# A helical minibinder for a phage minor tail protein

The surface covered by the binder lies mostly near the N-terminus of the target, a minor tail protein from Caudoviricetes, the tailed bacteriophages. It consists of a helix with exposed hydrophobic side chains and the loops on either side. All structures and binding outcomes described here were computed rather than measured.

Target sequence: MDLNGRFPKLLDGDSVYTVKEYSEKMSDALVAELGSIGEPWQKLTLLNGWVDYVGGGGYKTGLWARKVSDNVQISGMIKNGQTGVALAVLPPELRPPYAAMYPAIAAAASAGVVVNDTGNISYLFGPAAPAYLNMTLFIPLV

Starting binder, a 66-residue design with three helices: MTVAEVKEIIKNRGLTAAHKELVKELAPLLEKGDKNLSPADKQTFRNIKLAFNEVAIQLQAAIESQ

Co-folded model of the target and the binder:
């Protein structure tokens, strides 16, 4: 969908009422467009020895999060970090109201992560310092 | 709110959050109306318009990257 004709540049002469109408149209567009495609992906800063997976296979490397409707989507492939400490912290807008544990795959084995209500994501169990930790999570924000 | 500030909000909190903050800043100016804006209000309003333009640019970019 092309937004060019819907949001012409606001100019110095535009009144507060023109900007009000512009903002209302933008609210409608945000709901319509981002409700179906989600917010842009944000790359999370990795902590405690966790680094981007470096390899082939077409995997989404690094760890990324975005808001999709009333959920946070977390996706990526990372490696080598410490068990039991935060591997990343979600920005405030993406923090779920309740902590929960989620399955993952690490170095071809079953693994688990916890995402808590402070936004901390931690590697709960699996091989130590794994050659990869792959997760794809879809967590309610409400 | 300046363009630099809205860019930081978009980066950290997303487009919807940035839009909400801009609407909050616009509300008192809208209540006063164009005729009653102080010089400081006019500067704030100018910044808000530029910031809304930035949100529109980044919304278009988000749609196109999909």
């Amino acid at each position: 969908m092309d937004l060019n004709g819907r949001f012409p540049k606001l100019l110095d002469g535009d009144s507060v009422y023109t900007v009000k109408e512009y903002s209302e149209k933008m609210s409608d567009a945000l709901v319509a467009e981002l409700g179906s495609i989600g917010e842009p992906w944000q790359k999370l800063t990795l902590l405690n020895g966790w680094v981007d997976y470096v390899g082939g296979g077409g995997y989404k490397t690094g760890l990324w999060a975005r808001k999709v409707s009333d959920n946070v989507q977390i996706s990526g492939m990372i490696k080598n970090g410490q068990t039991g400490v935060a591997l990343a912290v979600l920005p405030p807008e993406l923090r779920p109201p309740y902590a929960a544990m989620y399955p993952a795959i690490a170095a071809a084995a079953s693994a688990g992560v916890v995402v808590n209500d402070t936004g901390n994501i931690s590697y709960l169990f699996g091989p130590a310092a794994p050659a990869y930790l792959n997760m794809t999570l879809f967590i309610p924000l409400v | 709110m300046t363009v630099a500030e809205v860019k930081e909000i978009i980066k950290n909190r997303g487009l919807t959050a940035a839009h909400k903050e801009l609407v909050k800043e616009l509300a008192p100016l809208l209540e006063k109306g164009d005729k009653n804006l102080s010089p400081a209000d006019k500067q704030t309003f100018r910044n808000i318009k530029l910031a809304f333009n930035e949100v529109a640019i980044q919304l278009q970019a988000a749609i196109e990257s999909q």

The binder's second and third helices lay along the target helix, which runs from V16 to L34, and reached the neighboring loops. Each variant was compared with the baseline, meaning the best design up to that point.

## Along the target helix and its N-terminal loop

Binder L29, in the second helix, only grazed target V16. The L29F variant was predicted to bring neither gain nor loss, and it was set aside. The ring made the same glancing contact, so its extra bulk apparently found little to cover.

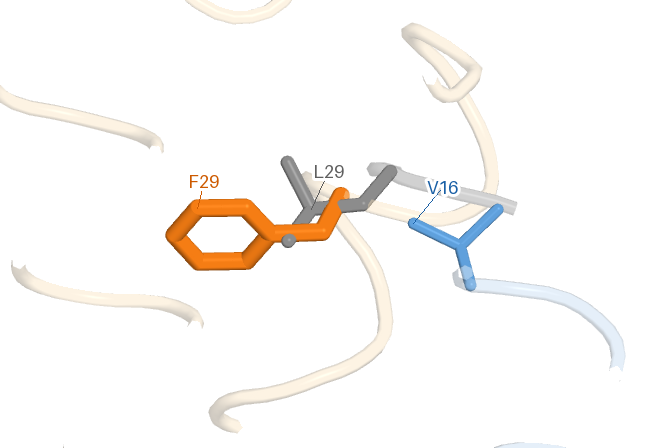
L29F beside target V16, with the old side chain in gray, the new one in orange and target residues in blue. In every panel, a dashed line is a polar contact in that particular model; the text goes by what most predictions agree on, which may be fewer bonds.

The next variant combined L26A, V55R and A62M, at binder positions that had rested on target V19, M26 and P40, respectively. Binding was evaluated computationally and suffered severely. No reliable bound arrangement emerged. Shrinking one hydrophobic contact and placing a charge at another could both have been costly, but the three changes could not be separated.

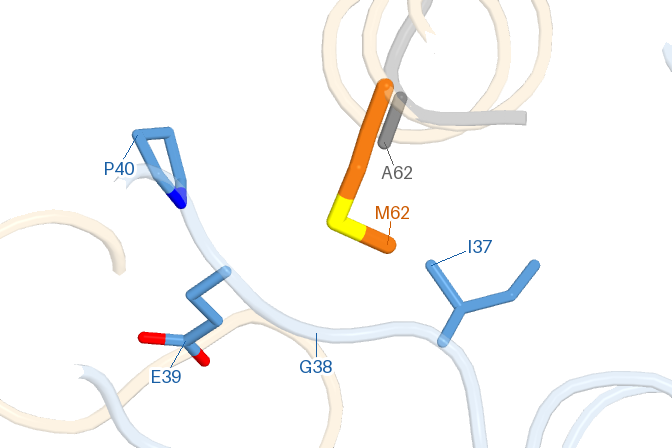
A62M with target I37, G38, E39 and P40.

Q60L replaced a third-helix glutamine that lay against target L3 and hydrogen-bonded to its backbone. With leucine in place, the binder was predicted to match the baseline, which was retained. The packing survived without the hydrogen bond, suggesting that this bond contributed little.

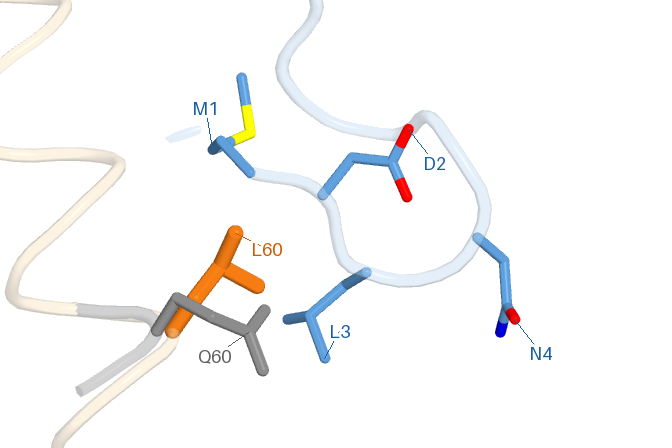
Q60L with target M1, D2, L3 and N4.

I63V shortened a binder side chain that touched target L3 and E33. Predicted binding stayed level, and the change was not adopted. Valine reached both residues, so the missing carbon seemed dispensable.

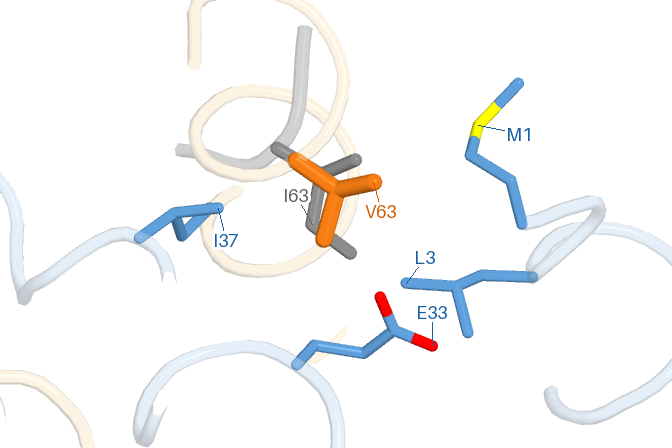
I63V with target M1, L3, E33 and I37.

N12Q, L30A and I48L came together. Binder N12 had skimmed target Q42 and P91, binder L30 had covered target V16, Y17 and K20, and binder I48 had no lasting target contact. The modelled variant bound about as favorably as the baseline and was left behind. Positions 12 and 48 behaved as before, while A30 barely reached its partners. Binder L26 gained contact with target K20, which may have compensated.

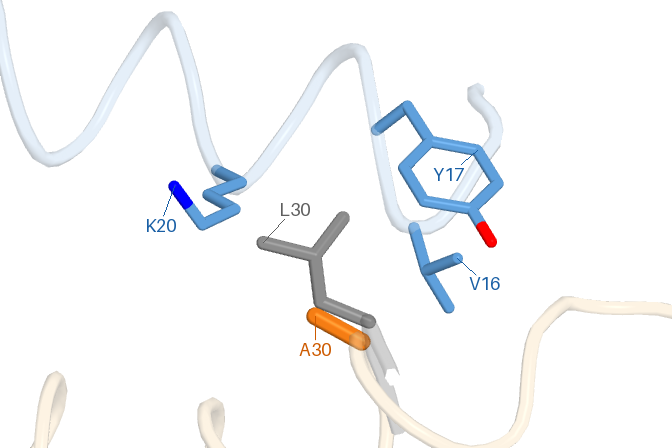
L30A with target V16, Y17 and K20.

## Both ends of the target helix

Another variant carried L15E, L29Y and G33M. Binder L15 had nestled against target L34 and P40, with a backbone hydrogen bond to target E39, while binder L29 and G33 brushed the other end of the helix near target V16. The predicted outcome was a large loss, with no dependable placement of the binder. A carboxylate would plausibly be unwelcome in a hydrophobic spot beside E39, although either companion change might have contributed.

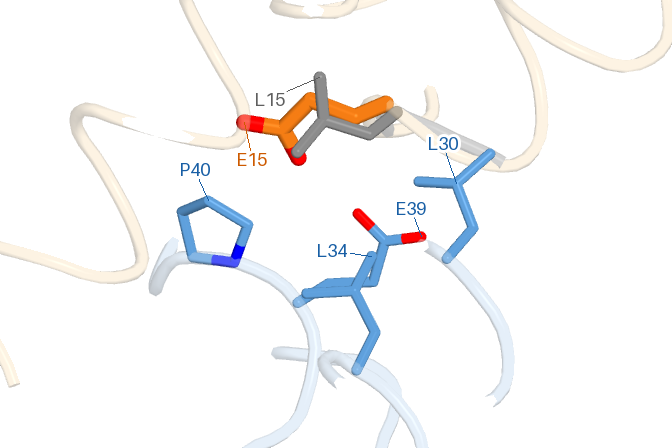
L15E, laid onto the earlier design's pose, with target L30, L34, E39 and P40.

A62H enlarged a residue near the end of the binder's third helix, where alanine touched only target P40. This variant was predicted to bind better and became the baseline. Histidine lay against target I37, E39 and P40 and hydrogen-bonded to the backbone of G38. A polar ring probably suits this loop because it can both cover its surface and satisfy an exposed backbone group.

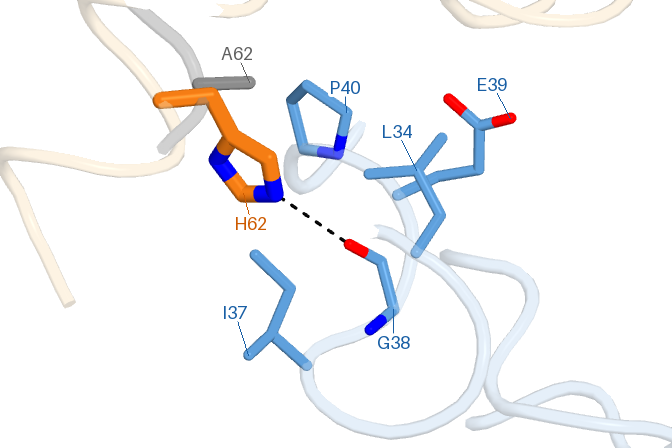
A62H with target L34, I37, G38, E39 and P40.

L15F, H19F and H62A were then combined. Besides the loop contacts of binder L15 and H62, these changes affected binder H19, which hydrogen-bonded to the backbone of target S23 and lay over M26, S27 and L30. In the calculations, the combination hurt binding badly. F15 kept only target P40, F19 packed without a hydrogen bond, and A62 had no stable contact. Binder L59 also lost target L3 and L34. The whole end of the interface seemed to loosen, with no single change clearly responsible.

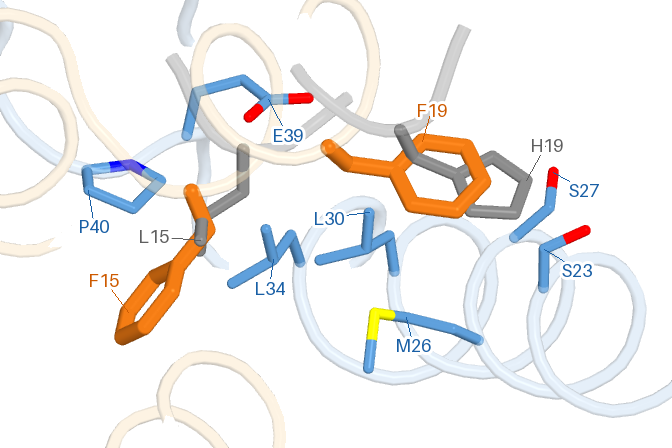
H19F and L15F with target S23, M26, S27, L30, L34, E39 and P40.

N12T altered the first-helix residue that skimmed target Q42 and P91. The binder appeared in the model to equal the baseline, so asparagine stayed. Threonine was just as peripheral, which probably explained the indifference, and a lost contact between binder L59 and target L34 carried no evident cost.

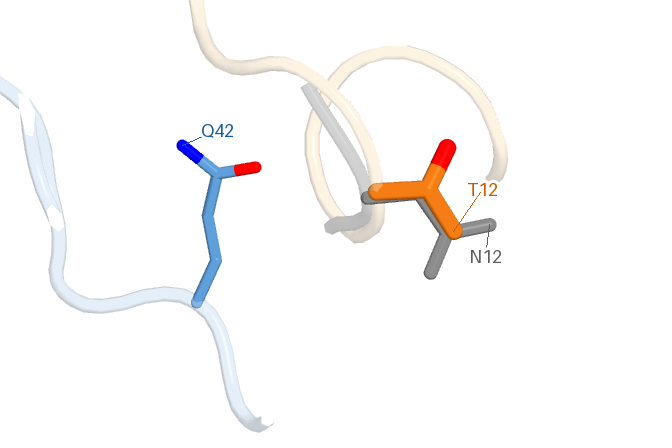
N12T near target Q42.

## The hydrophobic face of the helix

N12T was next joined by H19N and L59F. Binder N12 sat at the rim, H19 spanned target S23 to L30, and L59 touched target L3, L30 and L34. Predicted binding rose, and all three changes entered the baseline. T12 remained marginal, and N19 kept target M26 and L30 but lost the hydrogen bond. F59 retained the leucine's partners and added target M26, A29 and E33. Fuller coverage of this largely nonpolar patch was a likely source of the gain, but the changes at positions 19 and 59 were not tested apart.

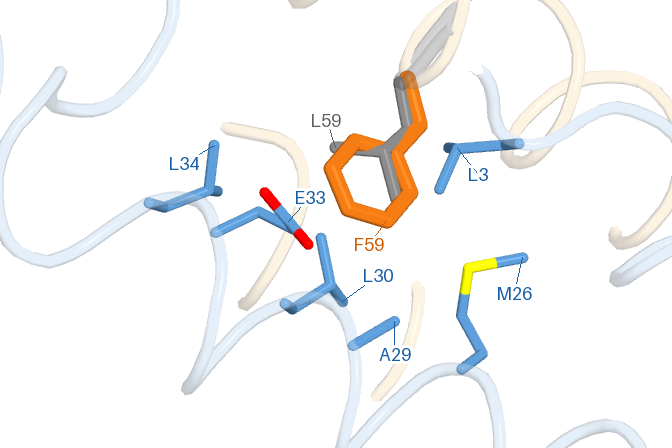
L59F with target L3, M26, A29, L30, E33 and L34.

F45K replaced the third-helix ring that covered target S15, V16 and V19. The modelled variant bound far less favorably and was discarded. Lysine scarcely reached V19, and binder L30 and D34 lost contacts with the same stretch of target. A flexible, charged chain was probably a poor cover for the exposed valines.

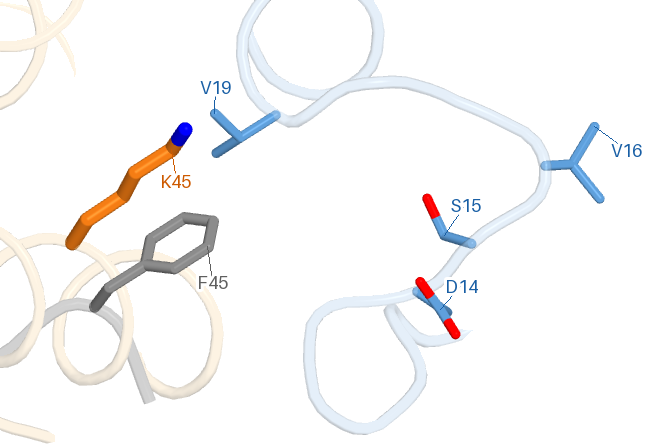
F45K with target D14, S15, V16 and V19.

L26P changed a second-helix leucine that rested on target V19 and K20. The computed effect on engagement was a loss, and leucine was kept. Proline hardly touched V19, and binder K49 lost its packing against target L11. Shorter reach was a likely cause, perhaps compounded by proline's tendency to distort a helix.

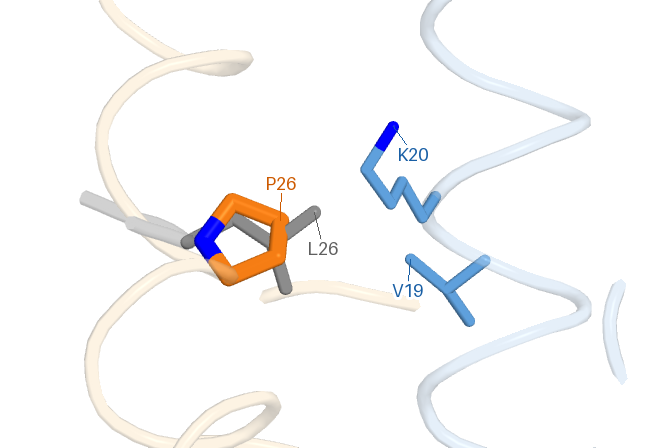
L26P with target V19 and K20.

V23Q, L29M and A56Y changed binder residues that made only light contact: V23 with target S23, L29 with target V16, and A56 with target F7, Y22 and M26. This variant offered no predicted gain or loss and was not carried forward. Q23 hydrogen-bonded to target S23 and S27, Y56 settled against target F7 and M26, and M29 stayed peripheral. The contacts did not explain why these additions brought no benefit.

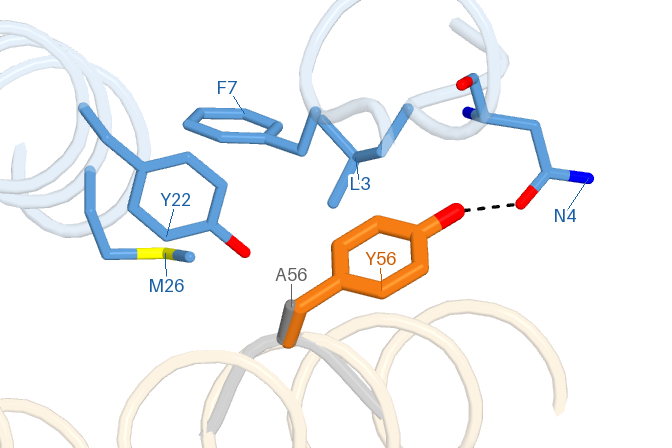
A56Y with target L3, N4, F7, Y22 and M26.

F59R substituted arginine for the binder ring seated among target L3, M26, A29, L30, E33 and L34. The change hurt predicted binding and was rejected. Arginine formed a salt bridge with target E33 and packed against F7, M26 and L30, but it lost L3, A29 and L34 and approached the positively charged target R6. The salt bridge apparently could not pay for the reduced hydrophobic coverage and the nearby like charge.

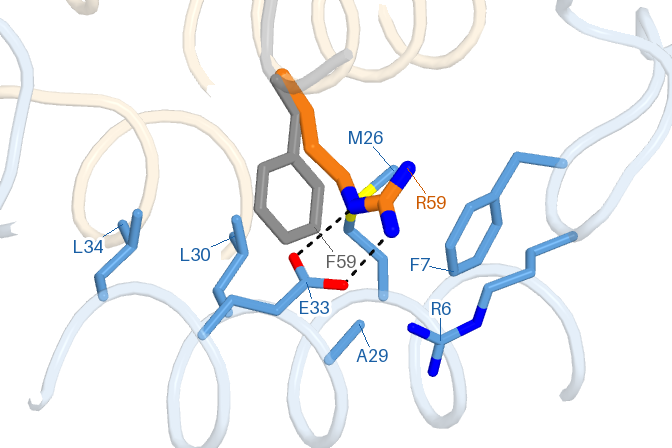
F59R with target R6, F7, M26, A29, L30, E33 and L34.

## The flanking loops and rim

R13Y, F45V and R46Q were made together. Binder R13 had formed a salt bridge with target E93, F45 had covered target S15, V16 and V19, and R46 had grazed target D12. With these in place, the binder was predicted to fall far short of the baseline. Y13 touched E93 without a charge pairing, V45 reached only V16, and Q46 remained marginal. The reduced coverage at position 45 echoed F45K, although the lost salt bridge may also have mattered.

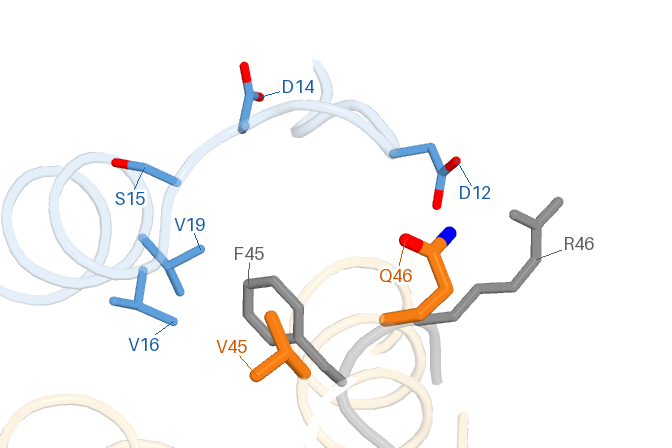
F45V and R46Q with target D12, D14, S15, V16 and V19.

H62A, this time alone, removed the binder ring that lay on target E39 and P40 and hydrogen-bonded to the G38 backbone. Predicted binding fell sharply, so histidine stayed. Alanine touched only P40, and binder L15 and T16 lost their backbone hydrogen bonds to target E39. New bonds from the backbone of binder R13 and G14 to target Q42 suggested a shifted fit. Histidine thus seemed to secure the loop for its neighbors as well.

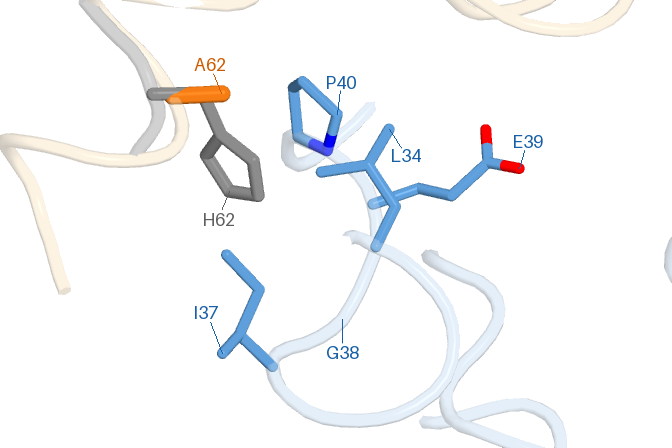
H62A with target L34, I37, G38, E39 and P40.

T12S, L15K and F59Y affected the binder's rim threonine, its leucine against target L34 and P40, and its ring on the patch around target L30. The variant bound far less favorably in the calculations, which yielded no trustworthy complex. As with L15E, a charge at position 15 was a plausible cause, but the tyrosine hydroxyl might also have been hard to accommodate.

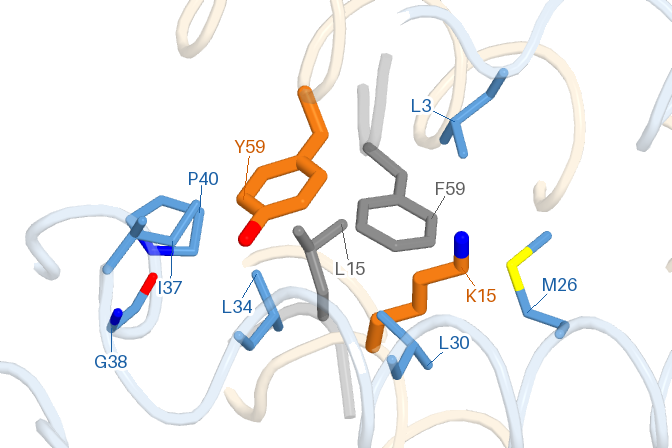
F59Y and L15K, laid onto the earlier design's pose, with target L3, M26, L30, L34, I37, G38 and P40.

L29Q put a polar side chain at the binder position that just brushed target V16. The predicted result was a severe loss, and no convincing bound arrangement was found. So slight a contact did not explain this. Because phenylalanine and methionine had been tolerated, a hydrophobic residue here may support the binder's own fold.

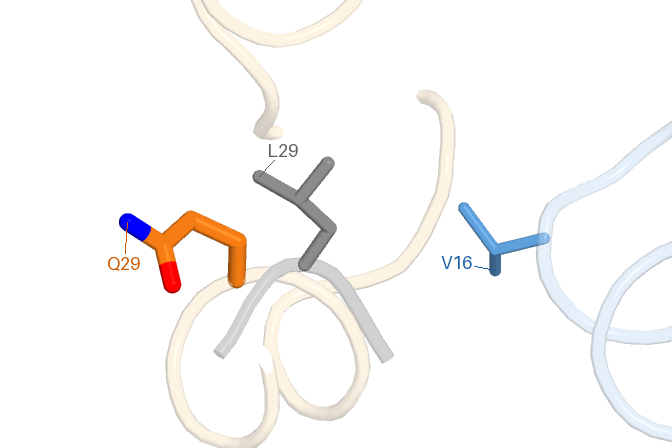
L29Q, laid onto the earlier design's pose, near target V16.

A56L enlarged the binder alanine lying just within reach of target F7, Y22 and M26. The variant was predicted to be no better and no worse, and the baseline stood. Leucine packed against target L3, F7 and M26, while binder V55 lost M26. As with tyrosine, the site seemed to accept bulk without rewarding it.

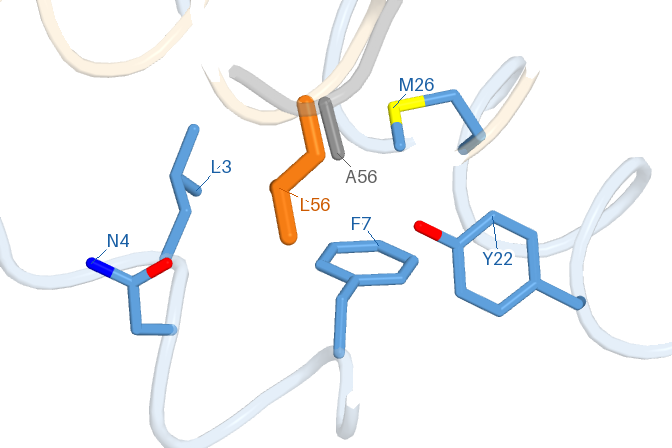
A56L with target L3, N4, F7, Y22 and M26.

## What the target favors

The best design carried N12T, H19N, L59F and A62H. It was predicted to bind far better than the starting design, with a confidently modelled interface.

Final sequence: MTVAEVKEIIKTRGLTAANKELVKELAPLLEKGDKNLSPADKQTFRNIKLAFNEVAIQFQAHIESQ

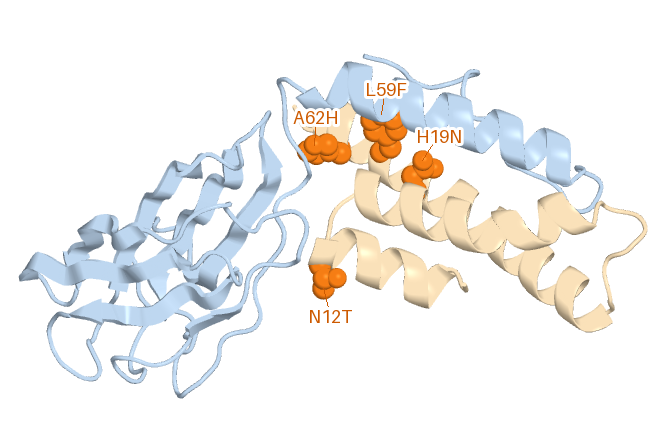
The final complex, with the target in pale blue, the binder in pale orange and side chains that differ from the start as orange spheres.

The predictions favored hydrophobic coverage along the target helix, with phenylalanine at binder position 45 over target V16 and V19, leucine at 26 beside target V19 and K20, and phenylalanine at 59 on the patch around target L30 and L34. At the following loop, they favored histidine at binder position 62, which paired ring packing with a hydrogen bond to the target G38 backbone. Leucine at 15 also appeared worth keeping, though it was only ever changed in combination.

Binder K49, F52 and N53 held the target loop around L10 and the adjacent helix in the final model but were never varied. Binder positions 12, 56, 60 and 63 tolerated the substitutions tried, and extra contacts did not guarantee a gain. The predictions argued against charges on the hydrophobic patches, small residues at positions 45 and 62, proline at 26, and glutamine at 29, where a hydrophobic side chain was preferred even though it hardly met the target.